Scientist: The target is a Nudix hydrolase domain-containing protein from Candidatus Woesearchaeota: MRRSVAVIIHDKGKVLFVRRSKFRKSLPGVWSLPAETIVEKEPISDAAERCAWHELGLKIKMGDLVDELQKDNGERLFFVTASIVEGEPRINTDEIEKICWAAPRDFLNDFKDKDNDLGDGLLHLKERLINIIPKN

The starting binder is a nanobody: EVQLVESGGGLVQAGGSLRLSCVASGISIDDHFIAWYRQPPGNERDWVATIFDDSTRYADSVKGRFTVSRDNAKNTLYLQMNSLEPEDTATYYCWDFYAKIWGQGTLVTVSS

In silico complex, binder last:
């Protein structure tokens, strides 16, 4: 079964959203969370850290596993929180064309009635994303 | 051409040690996530250890016995295996997550 991780990178109440490059094979130009395929039985934390490094040049530390989505195509998507350990986002333009730091409520309001512009993970989380960010 | 070549496998008695090598050519592995996997006879491939920069992680079954390391000047990944058990018998592979390639594998047989 194919497994993937979506990474909720947060800082000071904001989440890092990414717009997928037009060169991606699936959902080009769609806003999403950074995501990566889990290779066989590797730990989810390794896939999350690799995702952030490859797409954004960030070193992160994974926090909590906060949700799962079983997709219709058989893929299982895990959602994890993460905080930045080192670096500032530097996009890999083959993967990501744009980034946005936003409070989840503000981001969702900006995309009200624009579900076609959002990836499956964001559509799944929606309102729950507002409550996922650790309060510590 | 991009290649990963594992070596250092062989037959060893339980309690013994081996050091495996994975030499990369055609790519630099300096900033890559690289991992060791193993496939026991008749079973699926299992994750063993990952290295990225100075960070390492290990499967519970090998913690304290196996050490992964990297020599960037030689473009080589190592797996030091100590206190080997018969359950460690497998073909060991290295995997580069960015090049998305496997090596050909090296067989480790641990006899009781």
């Amino acid at each position: 079964m194919r497994r993937s991780v979506a990474v909720i990178i947060h800082d000071k109440g904001k989440v890092l959203f990414v717009r997928r490059s037009k060169f991606r094979k699936s959902l080009p130009g769609v806003w999403s969370l950074p995501a990566e395929t889990i290779v066989e039985k590797e730990p989810i934390s390794d896939a999350a850290e690799r995702c952030a490094w490859h797409e954004l040049g960030l070193k992160i530390k994974m926090g909590d596993l906060v949700d799962e989505l079983q997709k219709d195509n058989g893929e299982r998507l895990f959602f994890v929180t993460a905080s930045i350990v080192e670096g500032e986002p530097r996009i890999n333009t083959d993967e990501i064309e744009k980034i946005c730091w936003a409070a989840p409520r503000d981001f969702l309001n900006d995309f009200k009635d624009k579900d076609n512009d959002l990836g499956d993970g964001l559509l799944h989380l929606k309102e729950r994303l507002i409550n996922i960010i650790p309060k510590n | 051409e991009v290649q990963l070549v594992e070596s250092g496998g062989g037959l060893v008695q339980a309690g013994g040690s081996l050091r495996l090598s994975c030499v990369a050519s055609g790519i630099s592995i300096d900033d890559h996530f690289i991992a060791w996997y193993r496939q026991p006879p008749g079973n699926e491939r299992d994750w063993v250890a990952t290295i990225f920069d100075d960070s390492t992680r290990y499967a519970d079954s090998v913690k304290g016995r196996f050490t992964v390391s990297r020599d960037n000047a030689k473009n080589t990944l190592y797996l030091q295996m100590n206190s080997l058990e018969p359950e460690d018998t497998a073909t060991y592979y290295c995997w580069d997550f960015y090049a998305k390639i496997w090596g050909q594998g090296t067989l480790v047989t641990v006899s009781s």

How does it sit?

Colleague: All structures and binding changes here are computed, not measured. Numbering runs sequentially along each chain, without an antibody scheme. Against a target helix, binder F33 rests on E49, R50 and W53, and binder R57 forms salt bridges with D46 and E49. The nanobody's framework, including Y37, R45 and W47, holds the target loop from V39 to P43. Binder F97 spans loop and helix.

Scientist: What does F52L+R57Q, in CDR2, do?

Colleague: It is predicted to diminish binding. Binder F52 lay against target W53 and K59, and R57 paired with the helix's acids. The variant has no reliable pose, but a lost ring and a lost charge are both plausible causes. The start remains the incumbent.

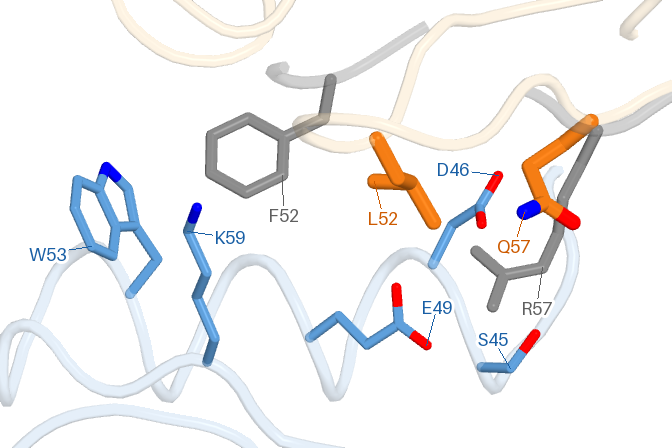
F52L+R57Q overlaid on the earlier pose near target D46, E49, W53 and K59, with old side chains gray, new ones orange and target residues blue. The close-ups each come from a single predicted structure, whose polar contacts are dashed; some don't hold up in repeat predictions, and the text doesn't count them.

Scientist: And F33V+F52Y?

Colleague: Predicted affinity falls sharply, and no dependable pose emerges. Valine in CDR1 may be too short to cover target E49, R50 and W53, though the hydroxyl added at binder position 52 could also contribute.

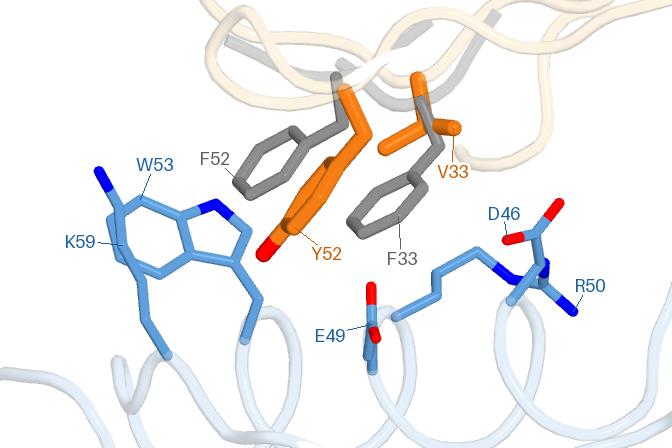
F33V+F52Y overlaid on the earlier pose, beside target E49, R50, W53 and K59.

Scientist: What about F97Y, in CDR3?

Colleague: The modelled interaction gets stronger, making this the incumbent. Tyrosine keeps the ring's contacts with target V39, E42 and R50. Elsewhere, binder D31 gains packing and a backbone hydrogen bond with target W53, while binder Y37 loses its hydrogen bond to the V39 backbone. The benefit may come from that resettling.

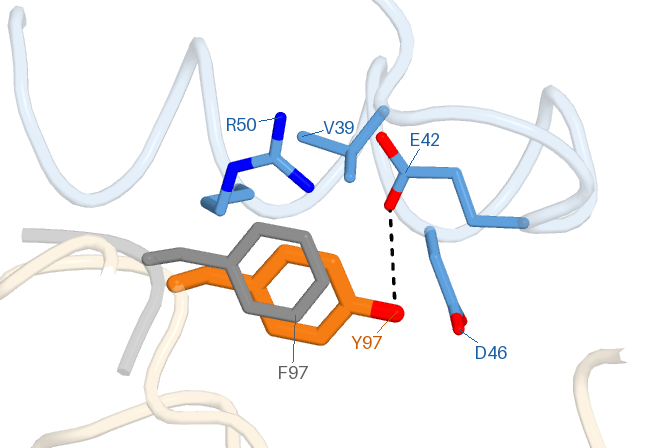
F97Y among target V39, E42, D46 and R50.

Scientist: From there, F52S+Y97R?

Colleague: That is predicted to destabilize the complex greatly. The variant cannot be placed with confidence. It gives up aromatic packing against both target W53 and the patch around V39, and either loss could matter.

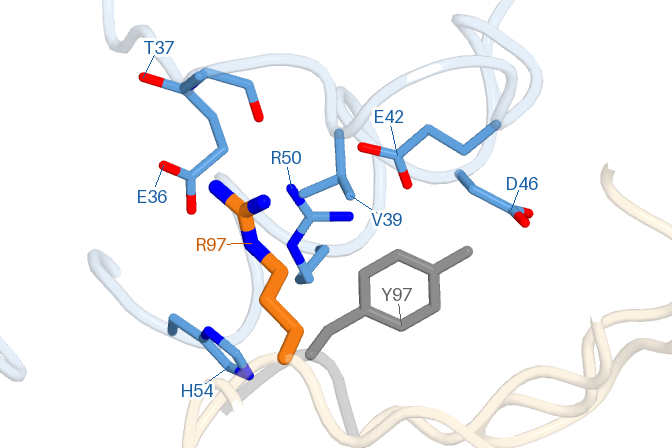
Y97R overlaid on the earlier pose, near target V39, E42 and R50.

Scientist: How does Y98F fare?

Colleague: Predicted affinity falls. Binder Y98, in CDR3, only grazed target H54, whereas phenylalanine lies against R50, W53 and H54. Binder R57 also gains contact with target S45, but binder D31 stops packing against W53. These contacts don't readily explain the decline.

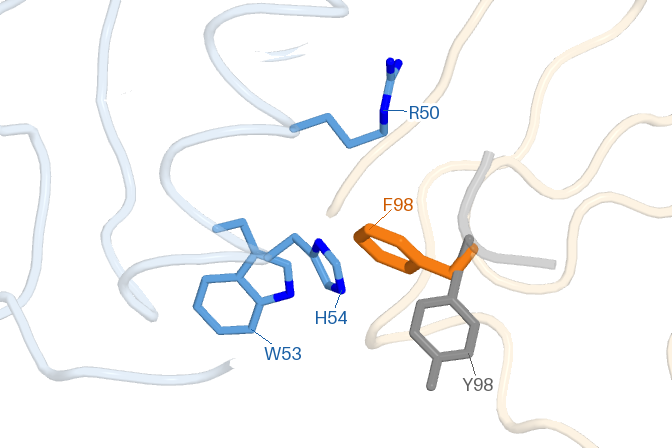
Y98F beside target R50, W53 and H54.

Scientist: And F33W+Y98F?

Colleague: This pair is predicted to boost binding and joins Y97 in the incumbent. Binder W33 covers the same target E49, R50 and W53, and F98 meets R50 and H54. Binder Y37 regains its hydrogen bond and binder E44 reaches target K41, while D31 lets go of W53. Since Y98F alone lost ground, F33W makes the difference here, perhaps by spreading a broader ring over the helix.

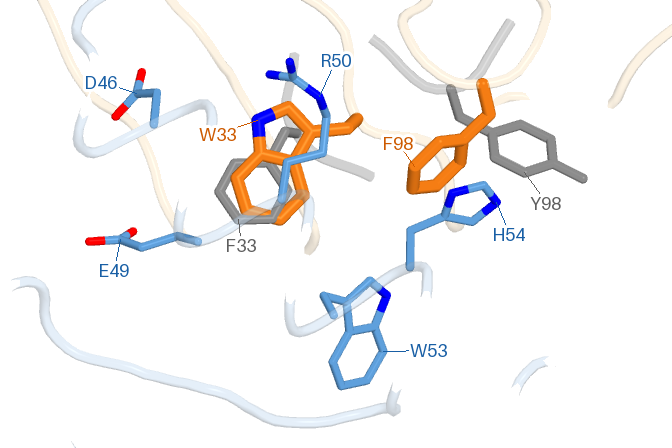
F33W+Y98F with target E49, R50, W53 and H54.

Scientist: What follows from R57G+Y97F?

Colleague: The modelled interaction gets much weaker. Glycine abandons the salt bridges to target D46 and E49, and binder R45 loses its bridge to target E40. Binder F97 keeps its packing but lacks the hydrogen bond that Y97 makes to target E42 in the incumbent. I suspect the lost charge pairing, though this step doesn't separate the edits.

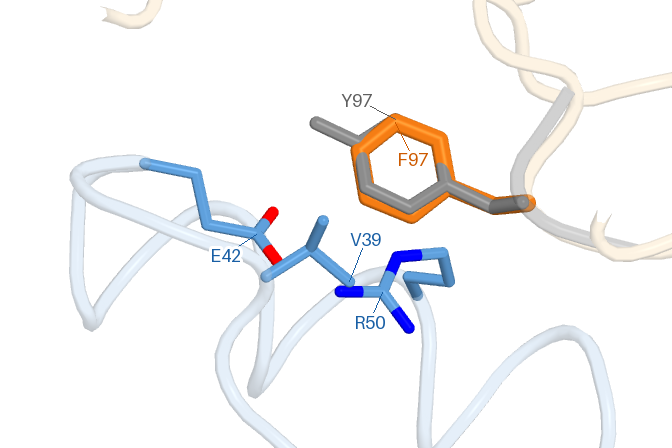
Y97F beside target V39, E42 and R50.

Scientist: What about T50L, in CDR2?

Colleague: It is predicted to diminish binding severely, leaving no trustworthy pose. In the incumbent, binder T50 only brushes target D46. A bulkier, nonpolar leucine may crowd that acid or shield it from water without offering a hydrogen bond.

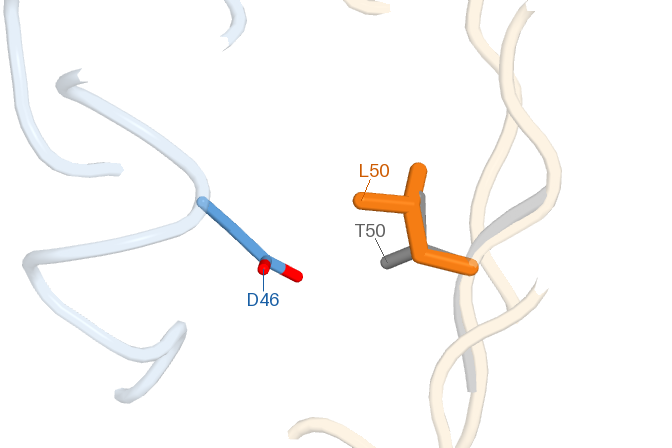
T50L overlaid on the earlier pose, next to target D46.

Scientist: And F52W+F98V?

Colleague: Predicted affinity falls. Binder W52 leans on target K59, whereas F52 lay on W53, and valine fails to maintain F98's contacts with target R50 and H54. Both edits withdraw packing from the helix, a likely explanation.

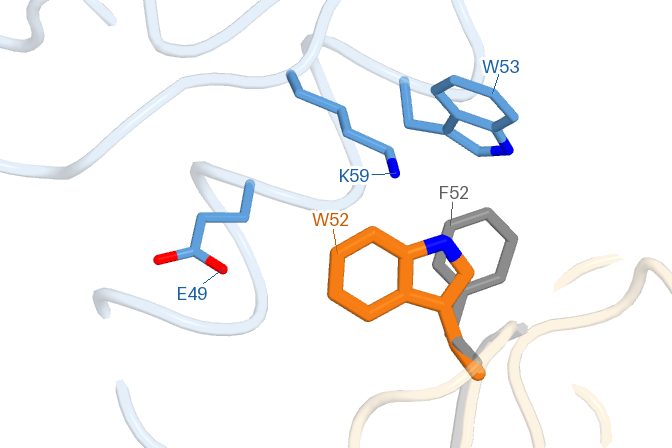
F52W near target E49, W53 and K59.

Scientist: What does H32S+Y97F do?

Colleague: It is predicted to stabilize the complex and becomes the incumbent. Neither histidine nor serine at CDR1 position 32 makes lasting contact with the target. Binder F97 still sits against target V39, E42 and R50, minus the hydrogen bond. The contacts don't explain the gain, but that bond appears dispensable, which adds to the suspicion about R57G.

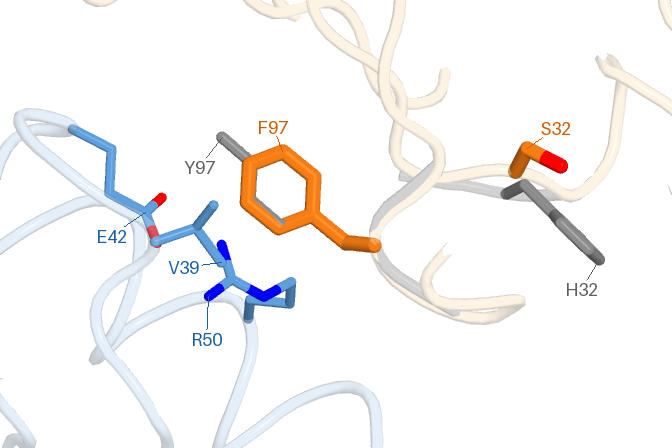
H32S+Y97F with target V39, E42 and R50.

Scientist: Then F97R?

Colleague: Predicted affinity falls steeply, with no convincing pose. The ring lay across target V39, E42 and R50. Arginine might in principle pair with E42, but it removes the aromatic surface and probably brings positive charge close to R50.

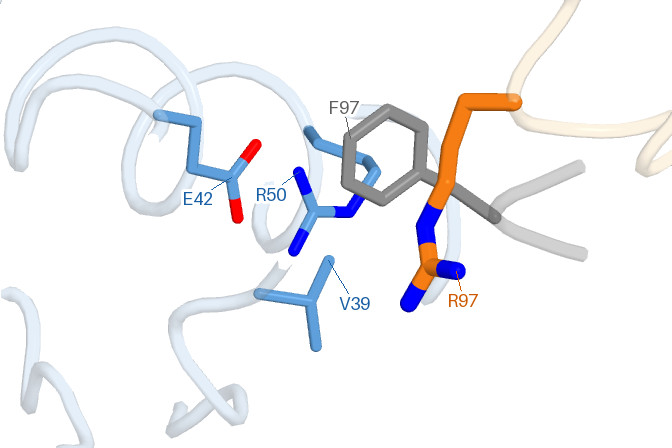
F97R near target V39, E42 and R50.

Scientist: How about W95I+F97I, both in CDR3?

Colleague: The modelled interaction gets far weaker. Binder position 95 loses its hold on target V39, and I97 retains V39 and R50 but not E42. Binder W33 loses target W53, while it and binder T50 gain contact with target D46. Hydrophobicity alone seems insufficient, and the rings' reach may matter.

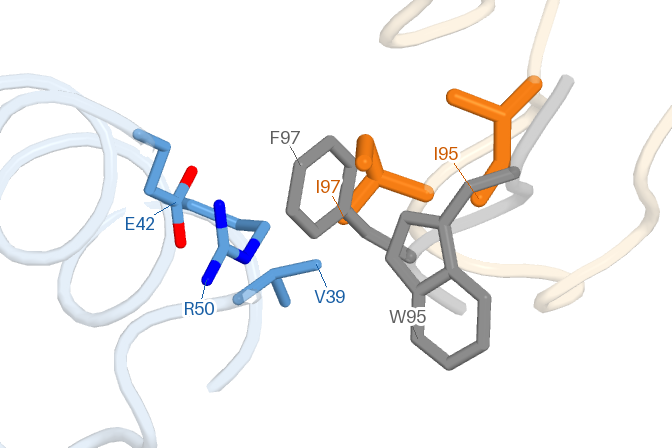
W95I+F97I beside target V39, E42 and R50.

Scientist: And W95F+F97Q?

Colleague: This is predicted to destabilize the complex markedly, and its placement is uncertain. Both original rings touched target V39. Shrinking one and replacing the other with a polar amide probably leaves that valine poorly covered.

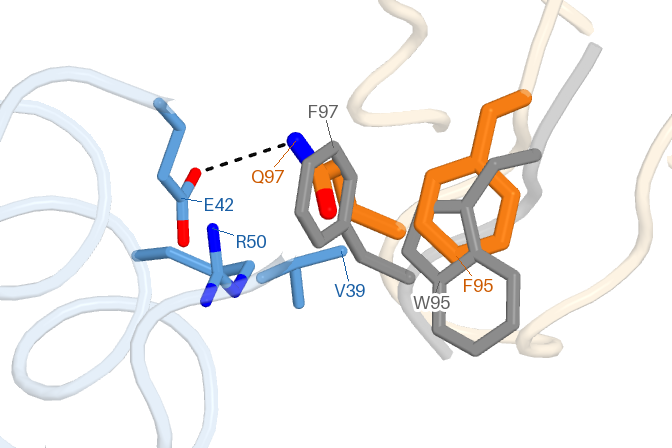
W95F+F97Q with target V39, E42 and R50.

Scientist: What happens with F52M+F98M?

Colleague: They are predicted to diminish binding greatly, without a reliable pose to inspect. Binder F52 rested on target W53, and F98 on R50 and H54. Flexible methionines may be poor substitutes for flat rings against those flat groups.

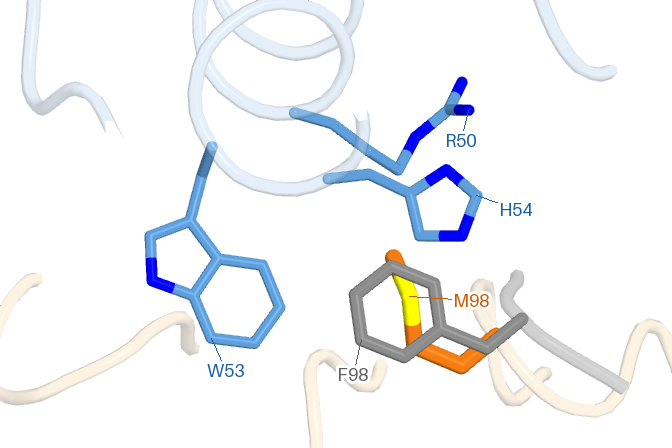
F98M near target R50, W53 and H54.

Scientist: And R57K+F98S?

Colleague: Predicted affinity falls a long way. Lysine preserves the salt bridges with target D46 and E49, but drops arginine's hydrogen bond to target S45. Serine gives up target R50 and H54, and binder W33 loses W53. Keeping the charge is not enough in this pair, though neither edit can be singled out.

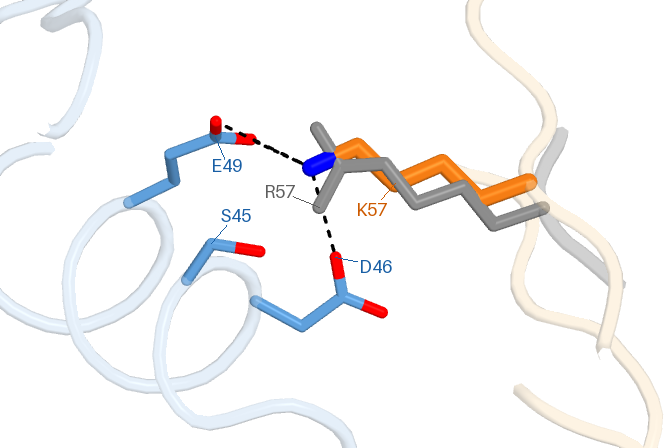
R57K beside target S45, D46 and E49.

Scientist: Which design comes out best overall?

Colleague: The one carrying H32S+F33W+Y98F, with position 97 back at phenylalanine. Its modelled interaction is much stronger than the start's, and its interface is predicted with confidence: EVQLVESGGGLVQAGGSLRLSCVASGISIDDSWIAWYRQPPGNERDWVATIFDDSTRYADSVKGRFTVSRDNAKNTLYLQMNSLEPEDTATYYCWDFFAKIWGQGTLVTVSS

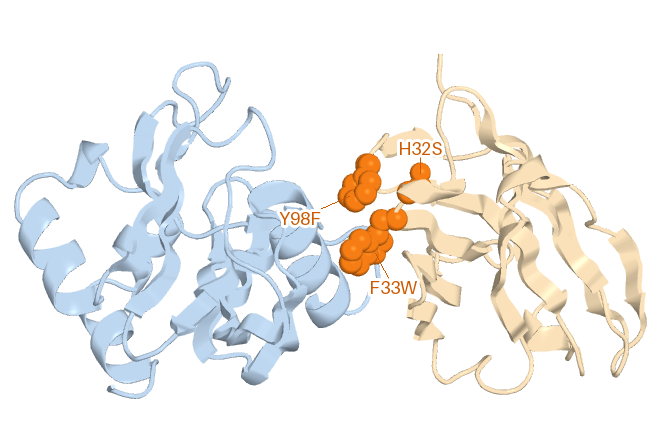
The whole final complex, with the target pale blue, the binder pale orange and the side chains of H32S+F33W+Y98F as orange spheres.

Scientist: So what does this target want from a binder?

Colleague: The predictions favor an aromatic core flanked by charge pairs. On the binder, that means tryptophan at 33 over target E49, R50 and W53, and phenylalanine or tyrosine at 97 across V39, E42 and R50. They also favor keeping binder F52 on W53, W95 on V39, a ring at 98 near H54, and R57 against the helix's acids, although that evidence comes from paired edits. Framework E44, R45 and D46 supply complementary charges for target K41 and E40.

The predictions argue against leucine at binder position 50, arginine at 97, and combinations that trade the interface rings for smaller, flexible or polar side chains.